The surface covered by this nanobody ran across a hydrophobic patch, a neighbouring polar edge and several loops of its target, a nuclear transport factor 2 family protein from Cyanophyceae.

Target sequence: MPLTQTVQAFFDAYTAHDIPAMLALCSPTATFRYVPLADTGTGSIHKAAARLWQLYVDSFPDFKTQVINLIEGKDSTVVCETLNSGTQAQDIGNIQNKGGTLSVPHLFIFEFNTQDLIEKIIAFWDNDTIYAQLEHTETHN

Starting nanobody: QVQLQESGGGLVQAGGSLRLSCAASGNTDEIFFMGWYRQAPGKEREFVAAISEDGITNYADSVKGRFTISRDNAKNTVYLQMNSLKPEDTAVYYCASLFIPYWGQGTQVTVSS

Co-folded model of the target and the binder:
């Protein structure tokens, strides 16, 4: 199966809110790097990323990821542009539910292992736009 | 809600060591990434170190090899061991939780020459 079809299946599962299906496309050792969370947004896909994905689909019952472009790169990589969207339906910690609507472009780099499983996901987006769209005011305790 | 409480700051001579602690309380299910930032007078706040719930660490280049971040999941506490301290490490050190942003009040670290 072409690697771009795997990335399409990954985002189809995300839009279906099927976190187990997303994880089934990833190697057991897969990692992620969320660039807008500074150098600290790195971790295991099966632990931290899975919890984050579940939080999004729970917090935004209409959450979806629309694939805009898929580009096959060198060395078993795929670059994917998405539009991630949804309407907030619950508080997300201190991000108060104000019924805000997300519509934020994302860029992803997927790296695959020799078994054609996702081994690494690197994600880029404008995190300040998310806070603005959700009308979040940062507080410093 | 999550509260972050730093401790362990103080005055130390250059070359010395300090260990900072950050205890998290409240709804700790909202904590994804914990880390340390610092802010020196007249400077912007900068990243120091972070640790994920599964123990993956990351460090600023200026502290690699000298600082070690660790966590005790049973106590919901993150530590920053600071060795070979330099006057340039003088700052208020803040504990932070990322993604859902929580910040502590800060603890002063002063390194004298």
């Amino acid at each position: 199966m072409p690697l771009t079809q795997t990335v399409q299946a990954f985002f189809d599962a995300y839009t279906a809110h099927d976190i187990p299906a997303m994880l089934a496309l990833c190697s057991p050792t897969a990692t992620f790097r969320y660039v807008p969370l500074a150098d600290t947004g790195t971790g295991s896909i099966h632990k931290a990323a899975a919890r984050l994905w579940q939080l999004y689909v729970d917090s935004f019952p209409d959450f979806k990821t629309q694939v805009i472009n898929l580009i096959e790169g060198k060395d078993s990589t795929v670059v994917c542009e998405t539009l991630n969207s949804g309407t907030q339906a619950q508080d997300i910690g201190n991000i108060q539910n104000k019924g805000g609507t997300l519509s934020v472009p994302h860029l992803f780099i997927f790296e695959f292992n020799t078994q054609d499983l996702i081994e690494k996901i690197i994600a880029f987006w404008d995190n300040d736009t998310i806070y603005a769209q959700l009308e979040h005011t940062e507080t410093h305790n | 809600q999550v509260q972050l409480q730093e401790s362990g700051g103080g005055l130390v001579q250059a070359g010395g060591s300090l260990r900072l602690s950050c205890a998290a309380s409240g709804n700790t299910d909202e904590i994804f990434f914990m880390g340390w930032y610092r802010q020196a007078p007249g400077k912007e706040r900068e990243f120091v170190a972070a640790i994920s719930e599964d123990g993956i660490t990351n460090y600023a280049d200026s502290v690699k090899g000298r600082f070690t971040i660790s966590r005790d999941n049973a106590k919901n506490t993150v530590y920053l061991q600071m060795n070979s301290l330099k006057p340039e490490d003088t700052a208020v050190y803040y504990c932070a939780s990322l993604f859902i942003p929580y910040w502590g009040q800060g603890t002063q670290v002063t390194v004298s020459s």

Every structure and every change in binding came from computation, not measurement. Each step mutated the best design so far, called the template. Numbering ran sequentially along each chain rather than by an antibody scheme.

The first step was L98→K in the binder's CDR3, where leucine rested against target T40. With this mutation, predicted binding held steady, and the template stayed. Lysine only grazed T40, suggesting that close packing there mattered little.

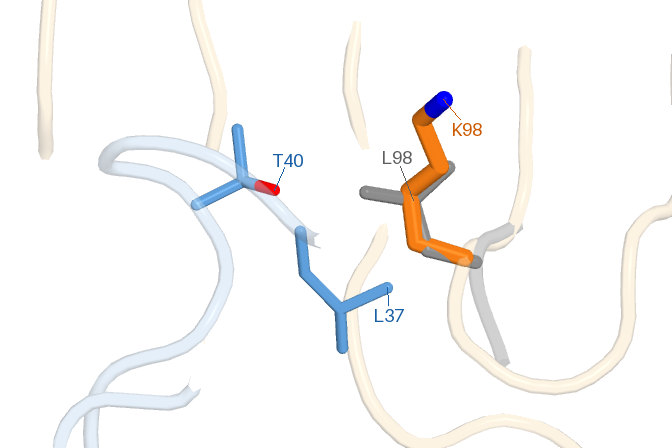
L98→K beside target L37 and T40, with the old side chain gray, the new one orange and target residues blue. In every panel, a dashed line is a polar contact in that particular model; a bond that most other predictions lack is treated as absent in the text.

In CDR2, S52→Y replaced a serine that just reached target T40. The variant's predicted grip was looser than before. It could not be placed reliably on the target, perhaps because the ring was too bulky for this edge.

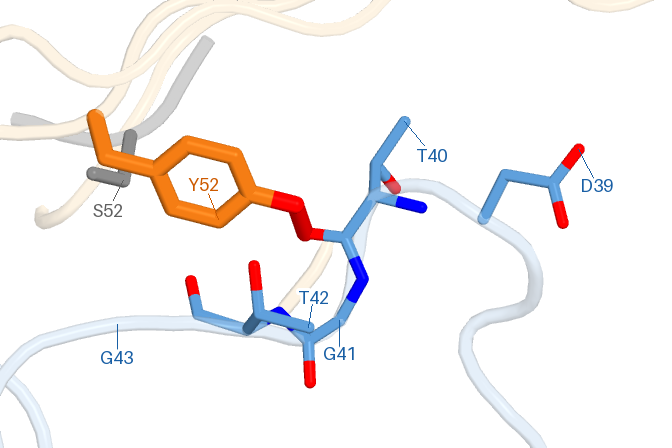
S52→Y beside target D39 through G43.

F32→Y added a hydroxyl to a CDR1 ring lying against target R51, L52 and L55. Judged against the template, the variant's modelled hold was looser. Its position was uncertain, but burying a hydroxyl among leucines without a hydrogen-bond partner is usually costly.

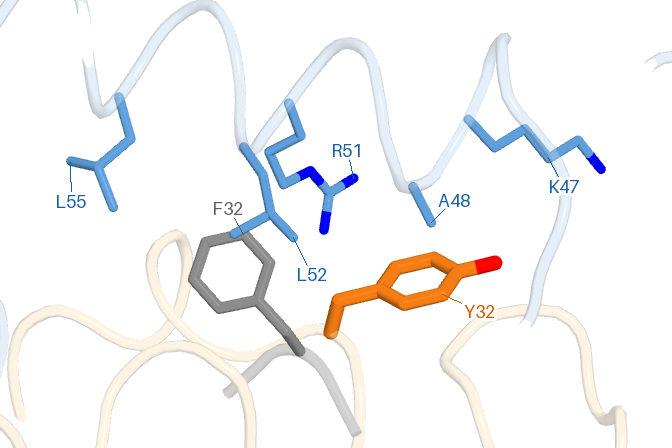
Binder F32→Y near target R51, L52 and L55.

D54→S changed a CDR2 aspartate that hydrogen-bonded to the backbone of target S44. Once the binder took on serine, its engagement was predicted to be enhanced, and this variant became the template. S54 made no lasting contact, but binder S52 now met target T40, and binder F99 reached target Y34 and W125, while CDR3 gave up contacts with target G93 and N94. The benefit probably came from this resettling, which seemed worth the lost hydrogen bonds.

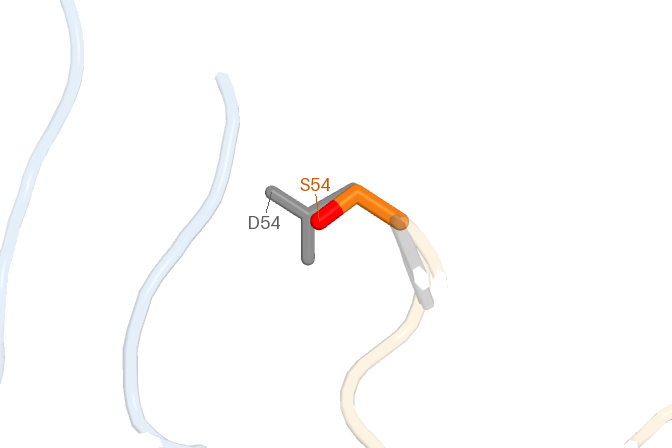
D54→S, with the old binder laid onto the new pose and no target residue close enough to draw.

F32→Y was tried again on the new template, where the phenylalanine touched target A48, R51 and L52. Here the mutation lowered predicted binding sharply. No dependable arrangement emerged, and the hydroxyl again seemed ill-suited to largely nonpolar surroundings.

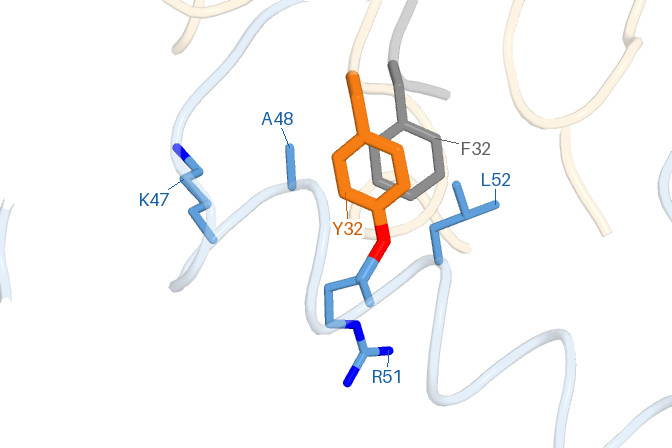
Binder F32→Y near target A48, R51 and L52.

I51→A shortened a CDR2 residue that only brushed target T40. In predicted binding, the variant underperformed the template, and its placement was unclear. So faint a contact hardly explained the loss; isoleucine may instead have supported the loop from within the nanobody.

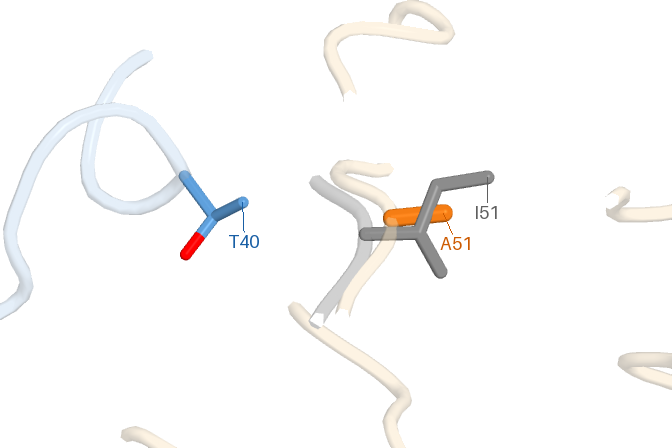
I51→A near target T40.

The next step, S52→N, altered the serine now resting on target T40. With asparagine, predicted binding improved, and the mutation joined S54 in the template. N52 kept that packing and added hydrogen bonds to the backbone of target T40 and T42 and to the T42 side chain. An amide both donates and accepts hydrogen bonds, which likely suited this exposed backbone.

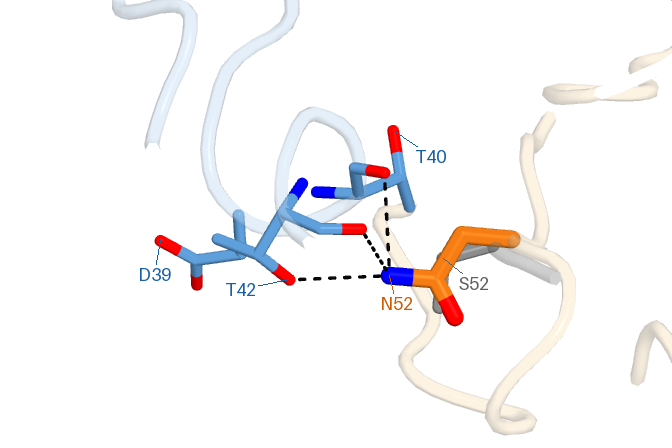
S52→N beside target D39, T40 and T42.

I51→R put a charge in place of the isoleucine skimming target T40. The variant's computed grip was looser than before. The arginine still scarcely met T40, and binder W103 lost its packing against target E138. As with alanine, the loop may have lost hydrophobic support.

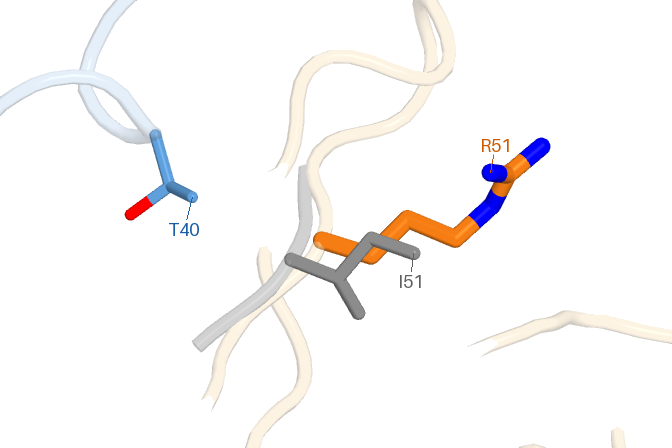
Binder I51→R near target T40.

N52→T exchanged the amide bonded to target T40 and T42 for a shorter, branched side chain. Judged against the template, the predicted hold was far looser, with no trustworthy model of the complex. Threonine probably could not reproduce the amide's bonds; together with serine and tyrosine, it suggested that a hydroxyl was no substitute.

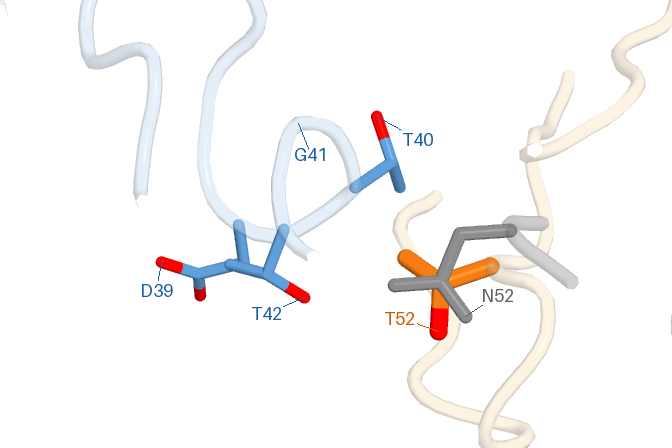
N52→T beside target D39 through T42.

In CDR3, I100→Y changed a residue nestled against target L52, L55 and I92. If the binder took on tyrosine, its engagement was expected to be severely impaired. The new contacts could not be established, though a long, rigid ring may have overfilled a space that suited isoleucine.

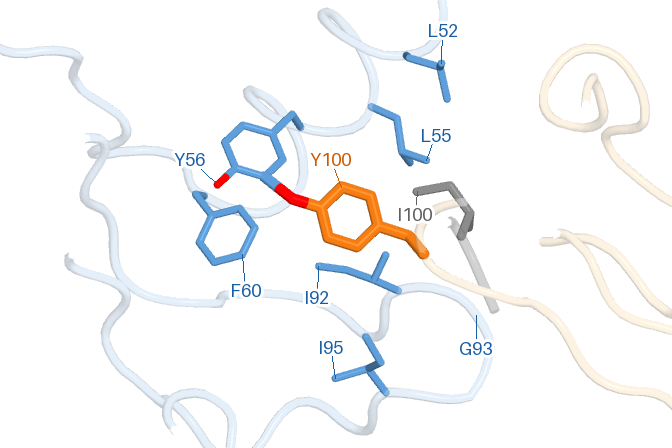
I100→Y among target L52, L55, Y56 and I92.

I51→K returned to the isoleucine at the fringe of target T40. Here lysine lowered computed binding. It remained marginal to T40, and although binder N58 gained contact with target D39, binder F33 and W103 lost packing against target F32 and E138, respectively. Alanine, arginine and lysine all pointed to a structural role for isoleucine.

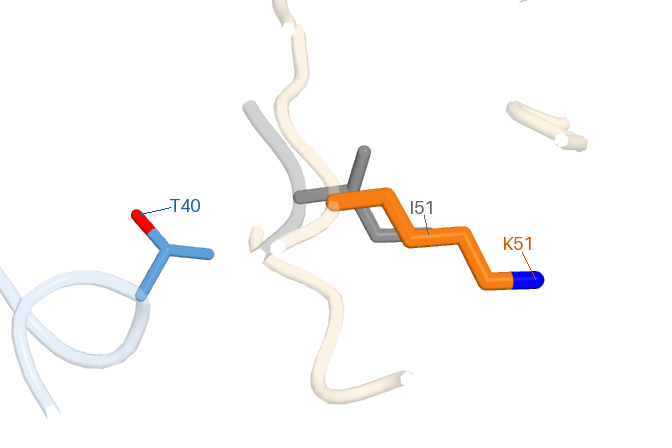
I51→K near target T40.

F99→I removed a CDR3 ring surrounded by target Y34, L37, L52, Y56 and W125. The variant's predicted binding paralleled that of the template, which was kept. Isoleucine still touched Y34, L37 and L52; elsewhere, the backbone of binder I31 gained a hydrogen bond to target R51, and binder W103 stopped packing against target E138. A smaller hydrophobic residue apparently sufficed.

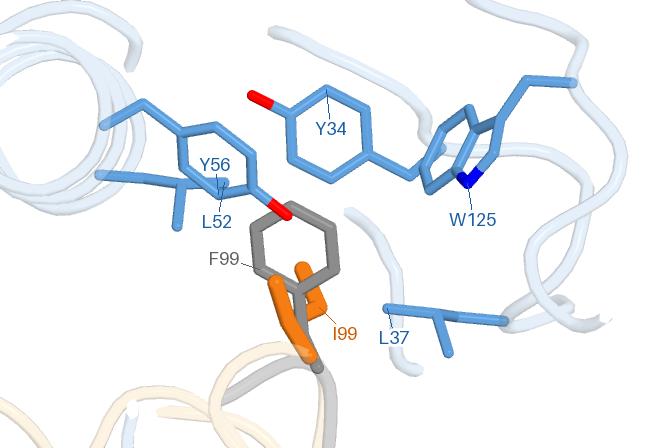
F99→I among target Y34, L37, L52, Y56 and W125.

D29→E lengthened a CDR1 residue whose backbone hydrogen-bonded to target R51. With glutamate, modelled binding held steady, so the template was unchanged. The bond persisted, as might be expected of one that did not use the binder's side chain.

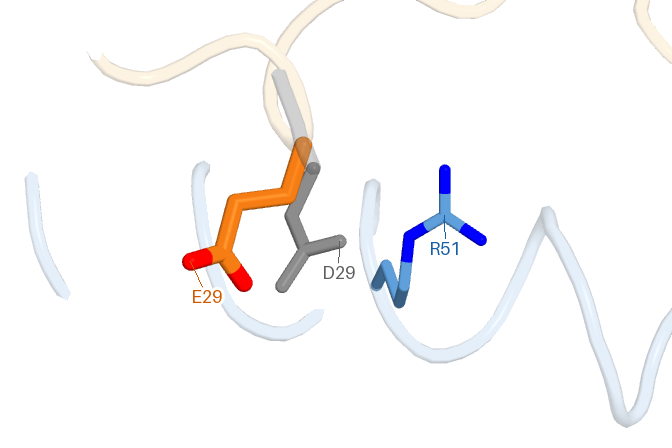
D29→E beside target R51.

Y102→N replaced a CDR3 tyrosine lying against target G93. The variant's predicted grip was much looser than before, and its position could not be settled. Glycine leaves backbone open to a flat ring, so asparagine may have covered it poorly, or failed to maintain the shape of CDR3.

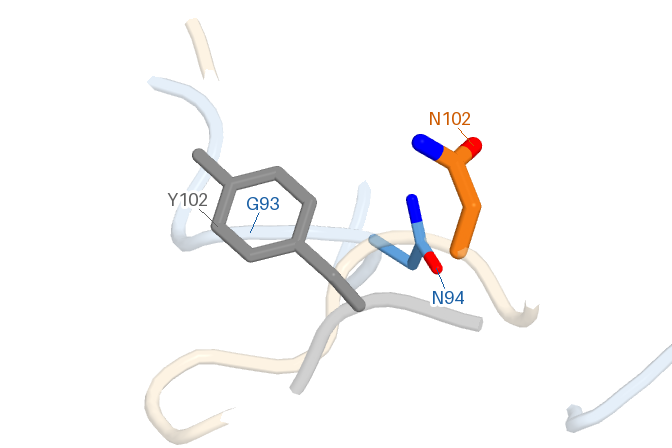
Y102→N near target G93 and N94, with the variant laid onto the template's pose.

E53→M changed the CDR2 glutamate that formed a salt bridge with target R51. Against the template, the variant's computed hold was far looser. No reliable placement was found, but neutral methionine could not supply the charge pairing, the likeliest cause.

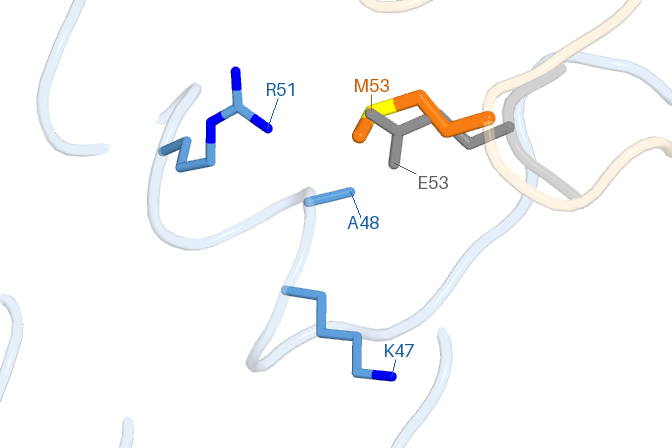
E53→M near target K47, A48 and R51.

F33→V shrank a CDR1 residue that touched target F32, L37, T40, G41 and L52. Once the binder took on valine, its engagement was predicted to be greatly enhanced, and the variant became the template. V33 touched only T40, but the binder's neighbouring F32 left target R51 and reached target F32 and L37. The backbone of binder I31 bonded to target R51, while binder N52 lost its bond to the target T42 side chain. Removing one ring probably let the adjacent ring settle further into the hydrophobic patch.

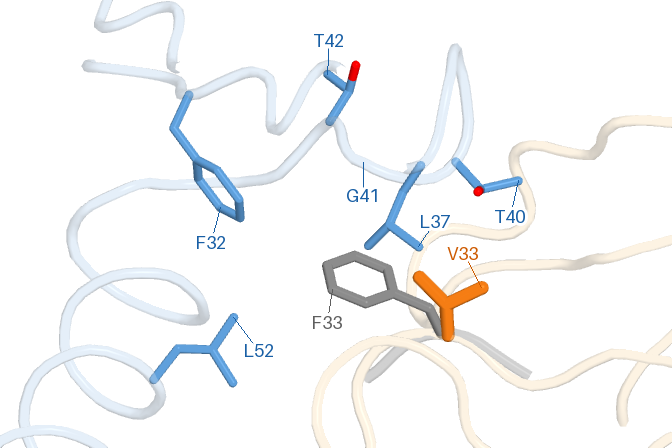
F33→V beside target F32, L37, T40 and L52.

The best design overall carried F33→V, S52→N and D54→S, and its predicted binding was far better than that of the starting nanobody.

Final sequence: QVQLQESGGGLVQAGGSLRLSCAASGNTDEIFVMGWYRQAPGKEREFVAAINESGITNYADSVKGRFTISRDNAKNTVYLQMNSLKPEDTAVYYCASLFIPYWGQGTQVTVSS

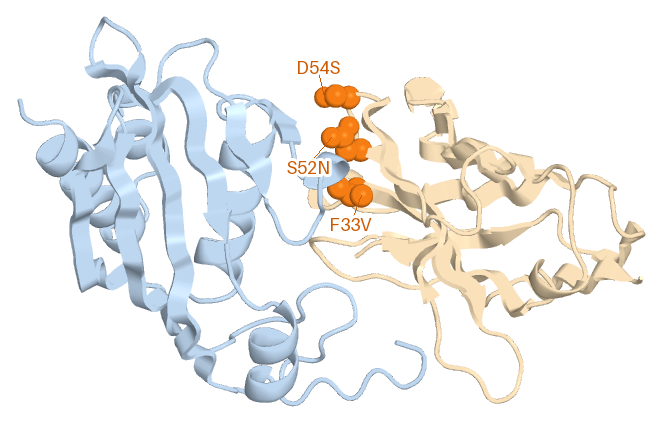
The final complex, with the target pale blue, the binder pale orange and the mutated side chains as orange spheres.

For this target, the predictions favored hydrophobic side chains sized to fit together. At binder position 32 they preferred phenylalanine, against target F32, L37 and L52, with a small valine beside it at 33. Binder position 99 accepted phenylalanine or isoleucine near target Y34, L37 and L52, while binder I100 and Y102 covered target I92 and G93. Among the binder's polar positions, they favored asparagine at 52 for the backbone of target T40 and T42, glutamate at 53 for target R51, and serine over aspartate at 54. Binder positions 29 and 98 tolerated the single mutation tried at each.

The binder changes that the predictions disfavored were tyrosine at 32, 52 or 100, threonine at 52, loss of the charge at 53 or the ring at 102, and a small or positively charged replacement for I51, even though that residue hardly met the target.